# Interface substitutions in a minibinder against the ATP synthase epsilon chain

The starting design is an 85-residue, three-helix minibinder modelled against the ATP synthase epsilon chain from Alphaproteobacteria. Its helix 1 lies across the target's β-strands and an adjoining target helix, which binder helices 2 and 3 also meet.

Target sequence: MPDAMHLYVFSPADSVFDGEVLELTAHGHDGLFGILPRHVDYTAPLVPGILAFVDAEENEGFIAVDGGVLLKIERKVRVATRRAVRGDDLAVLRQTVRREFLALSEHEREARNAVARLEAGIIRRFIEIEEMG

Starting design: MSEEEKKKLEVKEELADKIMELVLEIFANKDNYEKIEELIKEFWKELKEDKKYEILGKEKLEKNYKKIYELLKELMDLVEEMKNQ

The predicted pose of the binder on its target:
Amino acid sequence: MPDAMHLYVFSPADSVFDGEVLELTAHGHDGLFGILPRHVDYTAPLVPGILAFVDAEENEGFIAVDGGVLLKIERKVRVATRRAVRGDDLAVLRQTVRREFLALSEHEREARNAVARLEAGIIRRFIEIEEMG
Amino acid sequence: MSEEEKKKLEVKEELADKIMELVLEIFANKDNYEKIEELIKEFWKELKEDKKYEILGKEKLEKNYKKIYELLKELMDLVEEMKNQ
């Protein structure tokens, strides 16, 4: 039986994804990182980018996310994001990230970064697990 | 896994769900920093008053909340400076 984990992706508007995945790749502050079901528990803040995963049927899936936080406890991976777009065309999703999620003024970016530090700090301080930097 | 470790994991997962809800509420209230402060204070009040979270270490949770509140004050100060440009 393939080893799997359960991925939940939430935005304020809805539950964007709820399903079994075999692996997941996400964008952290220091670059791409991958998660397999047996990976230790950890949390990381996310930058705007693409979540890429392989579902239980071994098909690739992609979700563009506007930053957020990722938390893995055992075989459950929770992602909270400001905005998310699911789609089948990686090039279109990369365009969405570039045009819609990364286009901020200097002041908007500074405030966004302060809120992101608060969000990451909440998880880090209340759930004592390793953070990926 | 011992019974105590299983109980702590259950509480940790419940706290994780509550934290995800808090983060999503912060996202939903972008640019409303007074509401964000209210959400965080209400989160702490609920966490402090619910005895199930005591297994995670009450003194440690209080110390960690103080650090979160410091980050919140930094955010509030930044927002005030932006208004005075």
């Amino acid at each position: 039986m393939p080893d799997a984990m359960h991925l939940y992706v939430f935005s304020p508007a809805d539950s964007v994804f709820d399903g079994e995945v075999l692996e997941l790749t996400a964008h952290g502050h220091d670059g791409l990182f991958g998660i397999l079901p047996r990976h230790v528990d950890y949390t990381a803040p996310l930058v705007p980018g693409i979540l890429a995963f392989v579902d239980a049927e071994e098909n690739e899936g992609f979700i563009a996310v506007d930053g957020g936080v990722l938390l893995k406890i055992e075989r459950k991976v929770r992602v909270a994001t400001r905005r998310a777009v699911r789609g089948d065309d990686l090039a279109v999703l990369r365009q969405t990230v570039r045009r819609e999620f990364l286009a901020l003024s200097e002041h908007e970016r500074e405030a966004r970064n302060a809120v992101a530090r608060l969000e990451a700090g909440i998880i880090r301080r209340f759930i004592e697990i390793e953070e990926m930097g | 896994m011992s019974e105590e470790e299983k109980k702590k994991l259950e509480v940790k997962e419940e706290l994780a769900d509550k934290i995800m809800e808090l983060v999503l509420e912060i996202f939903a209230n972008k640019d409303n920093y007074e509401k964000i402060e209210e959400l965080i204070k209400e989160f702490w009040k609920e966490l402090k008053e619910d005895k199930k979270y005591e297994i995670l270490g009450k003194e440690k949770l209080e110390k960690n909340y103080k650090k979160i509140y410091e980050l919140l004050k930094e955010l509030m100060d930044l927002v005030e400076e932006m208004k005075n440009q």

All structures and binding effects described here are computed, and however reasonable they look, none has been measured. Each mutant is built on and compared with the parent, the best design up to that point. Substitutions always refer to the binder.

## The target helix and the charged strand surface

L61Y, in helix 3, leaves predicted binding essentially unchanged. The leucine rests against target Phe126, whereas the tyrosine only grazes it. The larger, more polar side chain appears to offer nothing here, and the starting design remains the parent.

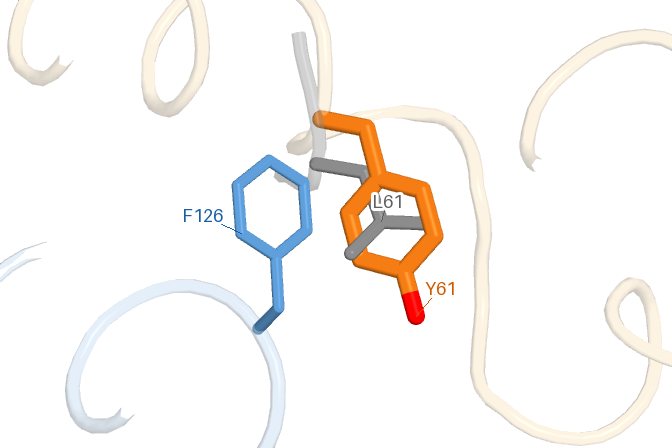
L61Y beside target Phe126, with the old side chain in gray, the new one in orange and the target residue in blue. In every panel, a dashed line is a polar contact in that particular model; the text counts only contacts that most of the models share.

With E13A in helix 1, predicted affinity decreases sharply. Glu13 forms a salt bridge with target Lys76, while alanine has no lasting contact, and binder Leu9 also parts from target Glu74. The acidic side chain probably helps fasten this end of helix 1 to the basic strand surface.

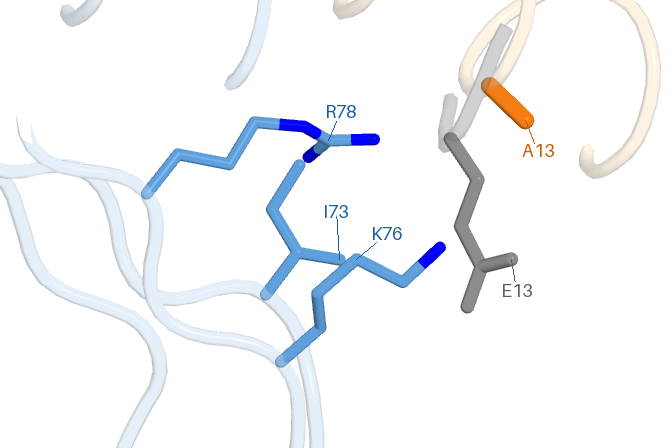
E13A with target Ile73, Lys76 and Arg78.

Predicted binding is much weaker for D17E/I19V/I36L/I68M, which spans all three helices. Glu17 preserves the salt bridge to target Arg78, and Leu36 gives up only a marginal contact. Ile19 reaches target Ile122, Ile123 and Phe126, but valine retains just Ile123. Met68 keeps target Ile122 and exchanges Gly121 and Arg125 for Phe126. Thinner packing against the target helix is a plausible cause, though no single substitution can be blamed.

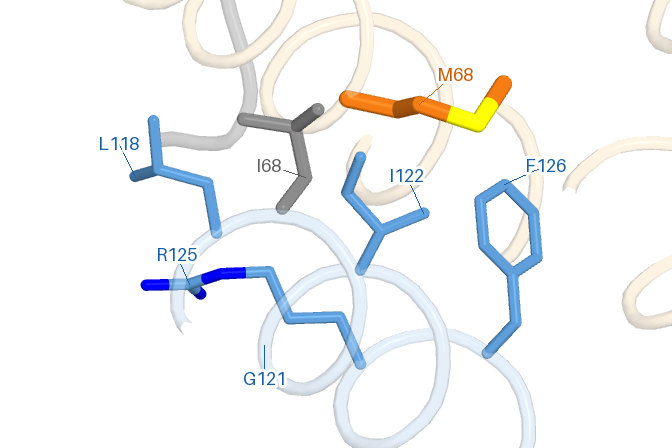
I68M with target Leu118, Gly121, Ile122, Arg125 and Phe126.

The helix 3 substitution L75I has little effect on predicted affinity. The side chain moves from target Val115 to Ala114 and Leu118, while binder Tyr33 takes up Val115 and binder Leu15 gains target Ile127. One hydrophobic arrangement seems to replace another of similar worth, and the parent is kept.

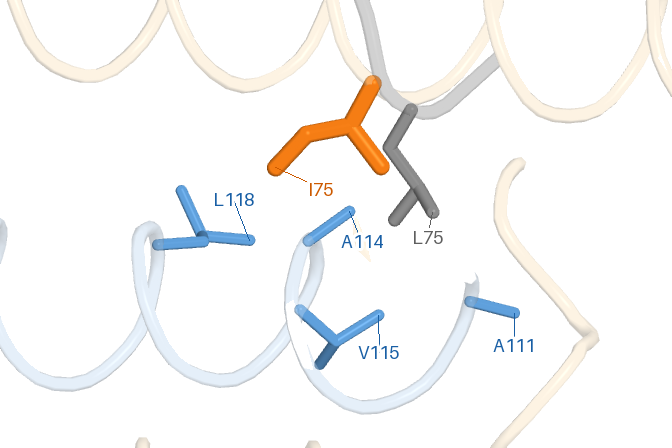
L75I with target Ala111, Ala114, Val115 and Leu118.

For I68W, also in helix 3, predicted binding is about the same. Isoleucine lies against target Gly121, Ile122 and Arg125. Tryptophan, despite its size, engages only Ile122, and binder Phe43 loses target Phe126. The extra bulk is apparently accommodated without benefit and is not adopted.

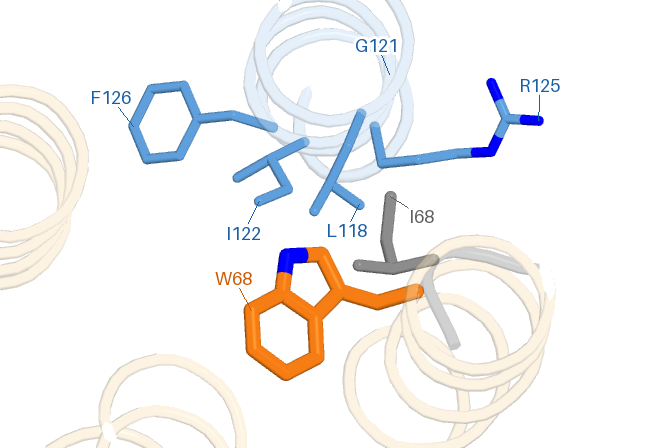
I68W with target Leu118, Gly121, Ile122, Arg125 and Phe126.

## The surface around target Pro12 and the adjoining helix

L24V, in helix 1, decreases predicted affinity. Leucine covers target Phe10, Ser11, Pro12 and Ala80, whereas valine touches Pro12 alone. The shorter, β-branched side chain probably lacks the reach to fill this largely nonpolar patch.

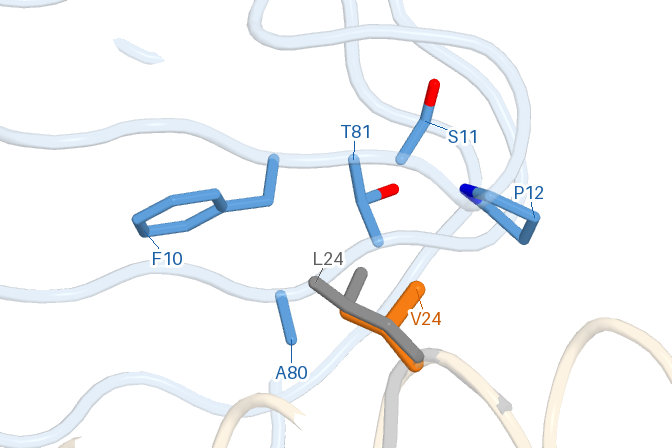
L24V with target Phe10, Ser11, Pro12, Ala80 and Thr81.

One turn along helix 1, F27S weakens predicted binding. The phenyl ring sits where the target's strands meet its helix, among Pro12, Gly68, Ala80, Thr81, Arg82 and Glu119. Serine keeps only Arg82, and binder Ala28 loses target Pro12. A new contact between binder Val23 and target Ile123 does not appear to compensate for the vacated space.

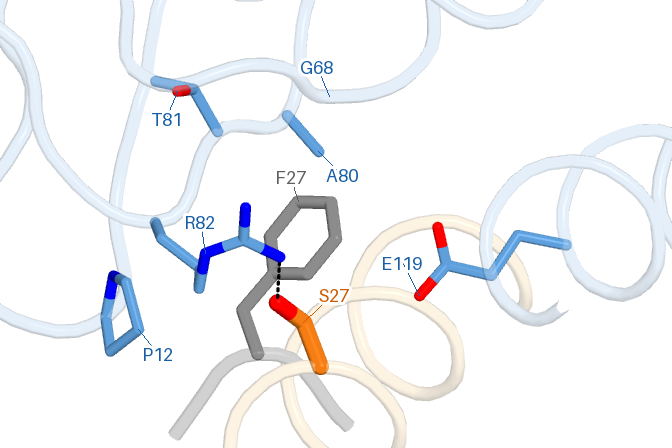
F27S with target Pro12, Gly68, Ala80, Thr81, Arg82 and Glu119.

Predicted affinity holds steady with I36V in helix 2. Isoleucine merely brushes target Leu118, and valine makes no persistent contact, so there is probably little to lose. Binder Ala28 again separates from target Pro12, which suggests that this contact is dispensable. The starting design is still the parent.

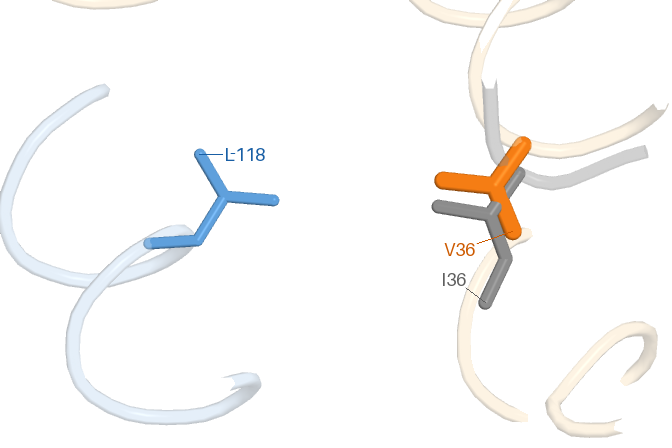
I36V with target Leu118.

With F27Y in helix 1, predicted binding is stronger. Tyrosine preserves the phenylalanine's contacts and adds a hydrogen bond to target Glu119. Elsewhere, binder Leu15 gains target Ile127, and target Phe126 gains binder Asn64 while losing binder Ile19. Taken with the serine result, this suggests that a hydroxyl helps when a ring fills the site and holds it near the carboxylate. This mutant becomes the parent.

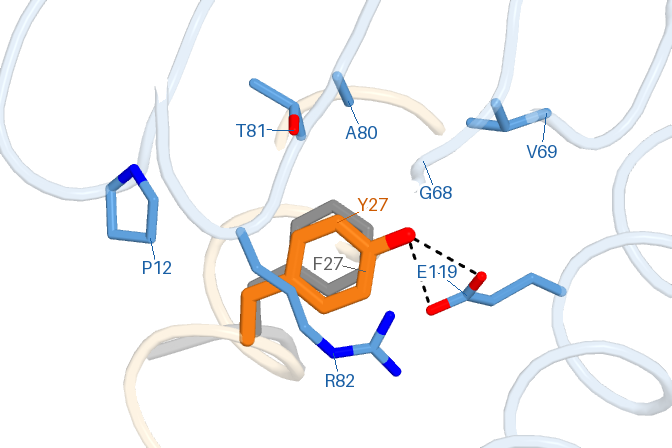
F27Y with target Pro12, Gly68, Val69, Ala80, Thr81, Arg82 and Glu119.

## The strand face, the target helix and the binder loop

A16I/I40T/K60L/L75E, spread over the three helices, greatly decreases predicted affinity. Ile16 adds target Leu71 and Ile73 to the alanine's contact with Arg78, but Thr40 loses target Leu118. Leu60 meets target Ile129 in place of the lysine's salt bridge to Glu128. Glu75 leaves target Val115 and only skims Ala114 and Leu118, a nonpolar surface poorly suited to a charge. The binder also shifts on the target, and its Glu13 loses the salt bridge it makes in this parent to target Arg78. These effects cannot be separated.

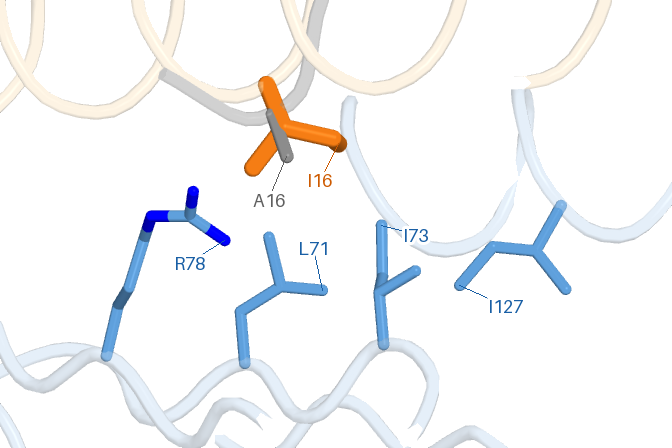
A16I with target Leu71, Ile73, Arg78 and Ile127.

E54Q, in the loop between helices 2 and 3, makes no appreciable difference to predicted binding. Neither side chain holds a contact with the target, which may explain why the charge matters little. Binder Glu13 switches from target Arg78 to Lys76, and the parent stays as it is.

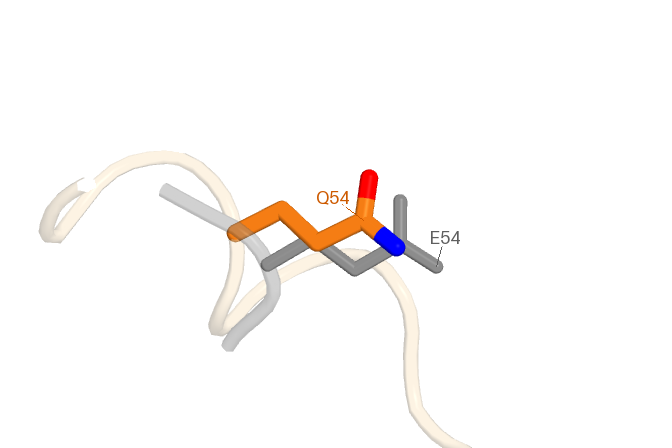
E54Q, with no target residue near enough to be drawn.

In the same loop, L56I gives weaker predicted binding. Leucine has no stable partner on the target, and isoleucine only just reaches target Ile129. Farther away, binder Lys12 loses target Ile127 and binder Tyr27 loses target Pro12, while binder Ile19 regains target Phe126 and binder Glu13 moves to target Lys76. The local contacts do not explain the decline, which may be indirect.

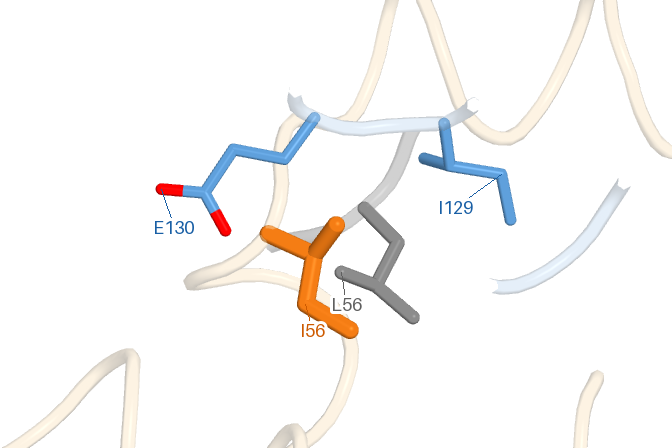
L56I with target Ile129 and Glu130.

Predicted affinity decreases steeply with L24F in helix 1. Phenylalanine keeps the leucine's contacts with target Phe10, Ser11 and Ala80 but misses Pro12. Among other rearrangements, binder Ile19 trades target Ile122 for Phe126, which binder Asn64 loses. Since valine also fares poorly, the site seems to need a particular shape, with more reach than valine and less rigid bulk than a ring.

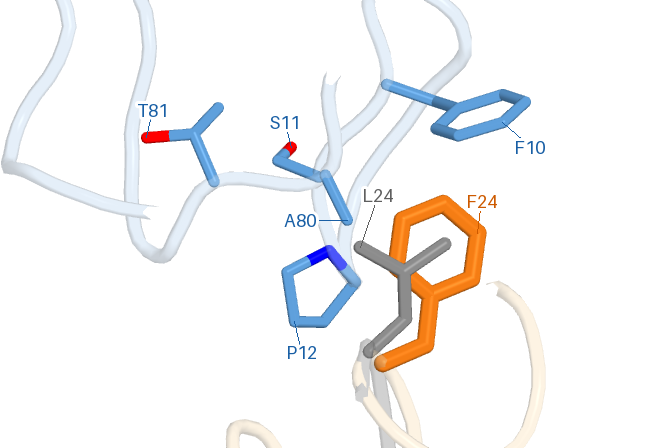
L24F with target Phe10, Ser11, Pro12, Ala80 and Thr81.

## The arginines of the target helix and the Pro12 patch

L78Q, late in helix 3, leaves predicted affinity at about the parent's level. Leucine leans on target Glu110, whereas glutamine forms a hydrogen bond with target Arg117. Binder Leu22 gains target Ile122, and binder Leu71 loses target Leu118. This peripheral position appears to accept polar and nonpolar side chains alike, and the substitution is not carried forward.

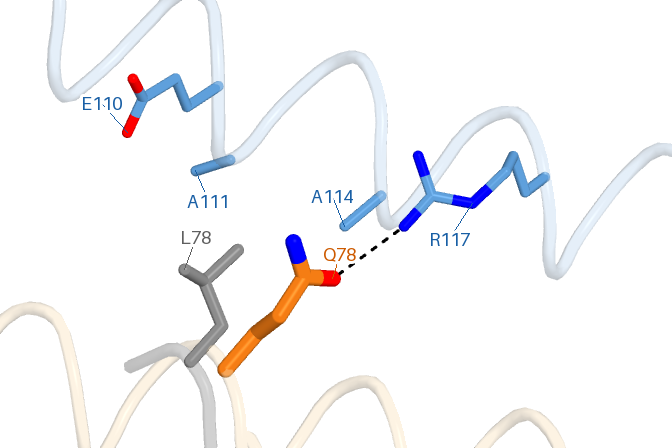
L78Q with target Glu110, Ala111, Ala114 and Arg117.

L71E, in helix 3, increases predicted affinity. The leucine's hydrophobic contact with target Leu118 gives way to a salt bridge with target Arg125, while binder Asn64 loses target Phe126. Pairing the arginine with an opposite charge seems to be worth more than the lost packing. The new parent carries F27Y/L71E.

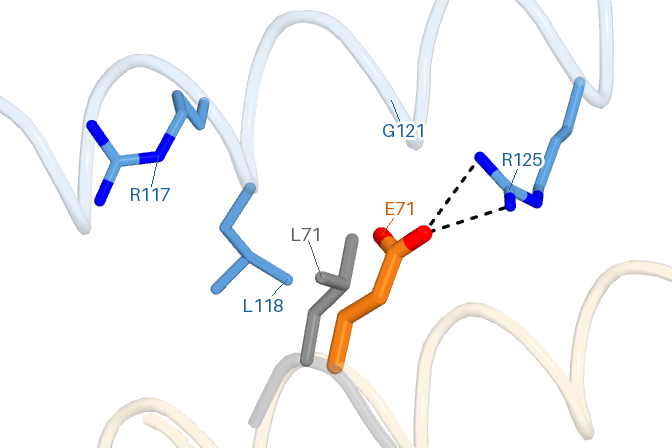
L71E with target Arg117, Leu118, Gly121 and Arg125.

For L24M/L56I/K66E/K67E, predicted binding is stronger than the parent's. In helix 1, the flexible Met24 retains the leucine's contacts with target Phe10, Ser11, Pro12 and Ala80. Loop position 56 shifts its glancing contact from target Ile129 and Glu130 to Phe126. In helix 3, position 66 stays clear of the target, while Glu67 lies against target Arg125, as the lysine does, and adds a salt bridge.

Elsewhere, binder Glu13, Met20 and Tyr33 gain target Lys76, Phe10 and Ala111, respectively, and binder Ala16, Leu72 and Leu75 lose some packing. Charge reversal beside the arginine is an attractive explanation, but no mutant isolates it. All four substitutions are kept, including L56I, which on its own weakens predicted binding in an earlier parent.

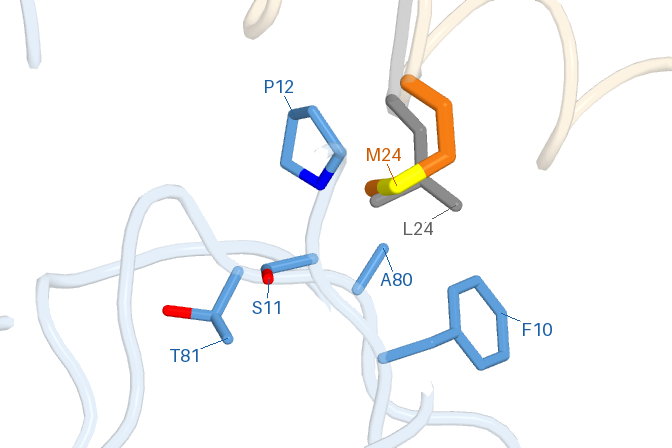
L24M with target Phe10, Ser11, Pro12, Ala80 and Thr81.

## The interface as a whole

The best design is this last mutant, L24M/F27Y/L56I/K66E/K67E/L71E relative to the start. Its predicted binding is far stronger than that of the starting design, and its interface is modelled with confidence.

Final design: MSEEEKKKLEVKEELADKIMELVMEIYANKDNYEKIEELIKEFWKELKEDKKYEIIGKEKLEKNYEEIYEELKELMDLVEEMKNQ

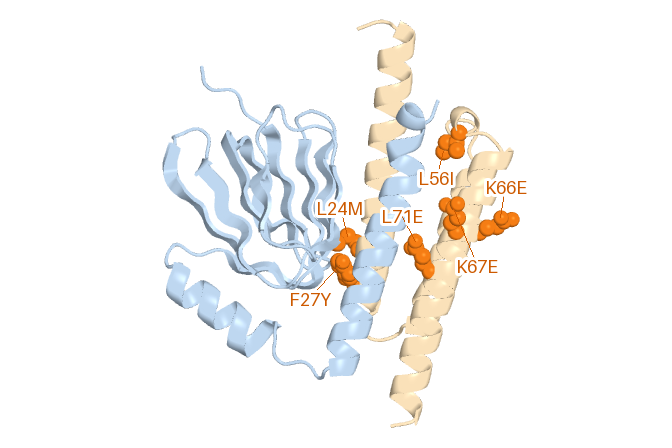
The final complex, with the target in pale blue, the binder in pale orange and side chains that differ from the start as orange spheres.

The predictions favor a binder whose helix 1 fills the junction between the target's strands and helix. Position 27 does best with tyrosine, which combines ring packing with a hydrogen bond to target Glu119. Position 24 suits leucine or, at least in the final combination, methionine. Acidic residues face the target's basic side chains: binder Glu13 and Asp17 at the Lys76 and Arg78 patch, and binder Glu71 at Arg125, probably helped by binder Glu67. Hydrophobic binder positions 19, 40, 43 and 68 cover the target helix around Ile122 and Phe126.

The predictions disfavor trimming binder position 13 to alanine or 27 to serine, and placing valine or phenylalanine at 24. Smaller or polar residues at 19 and 40, and a charge at 75, are suspect only from combined mutants. Large aromatics at 61 and 68 bring no predicted gain, nor do the single substitutions at 36, 54, 75 and 78.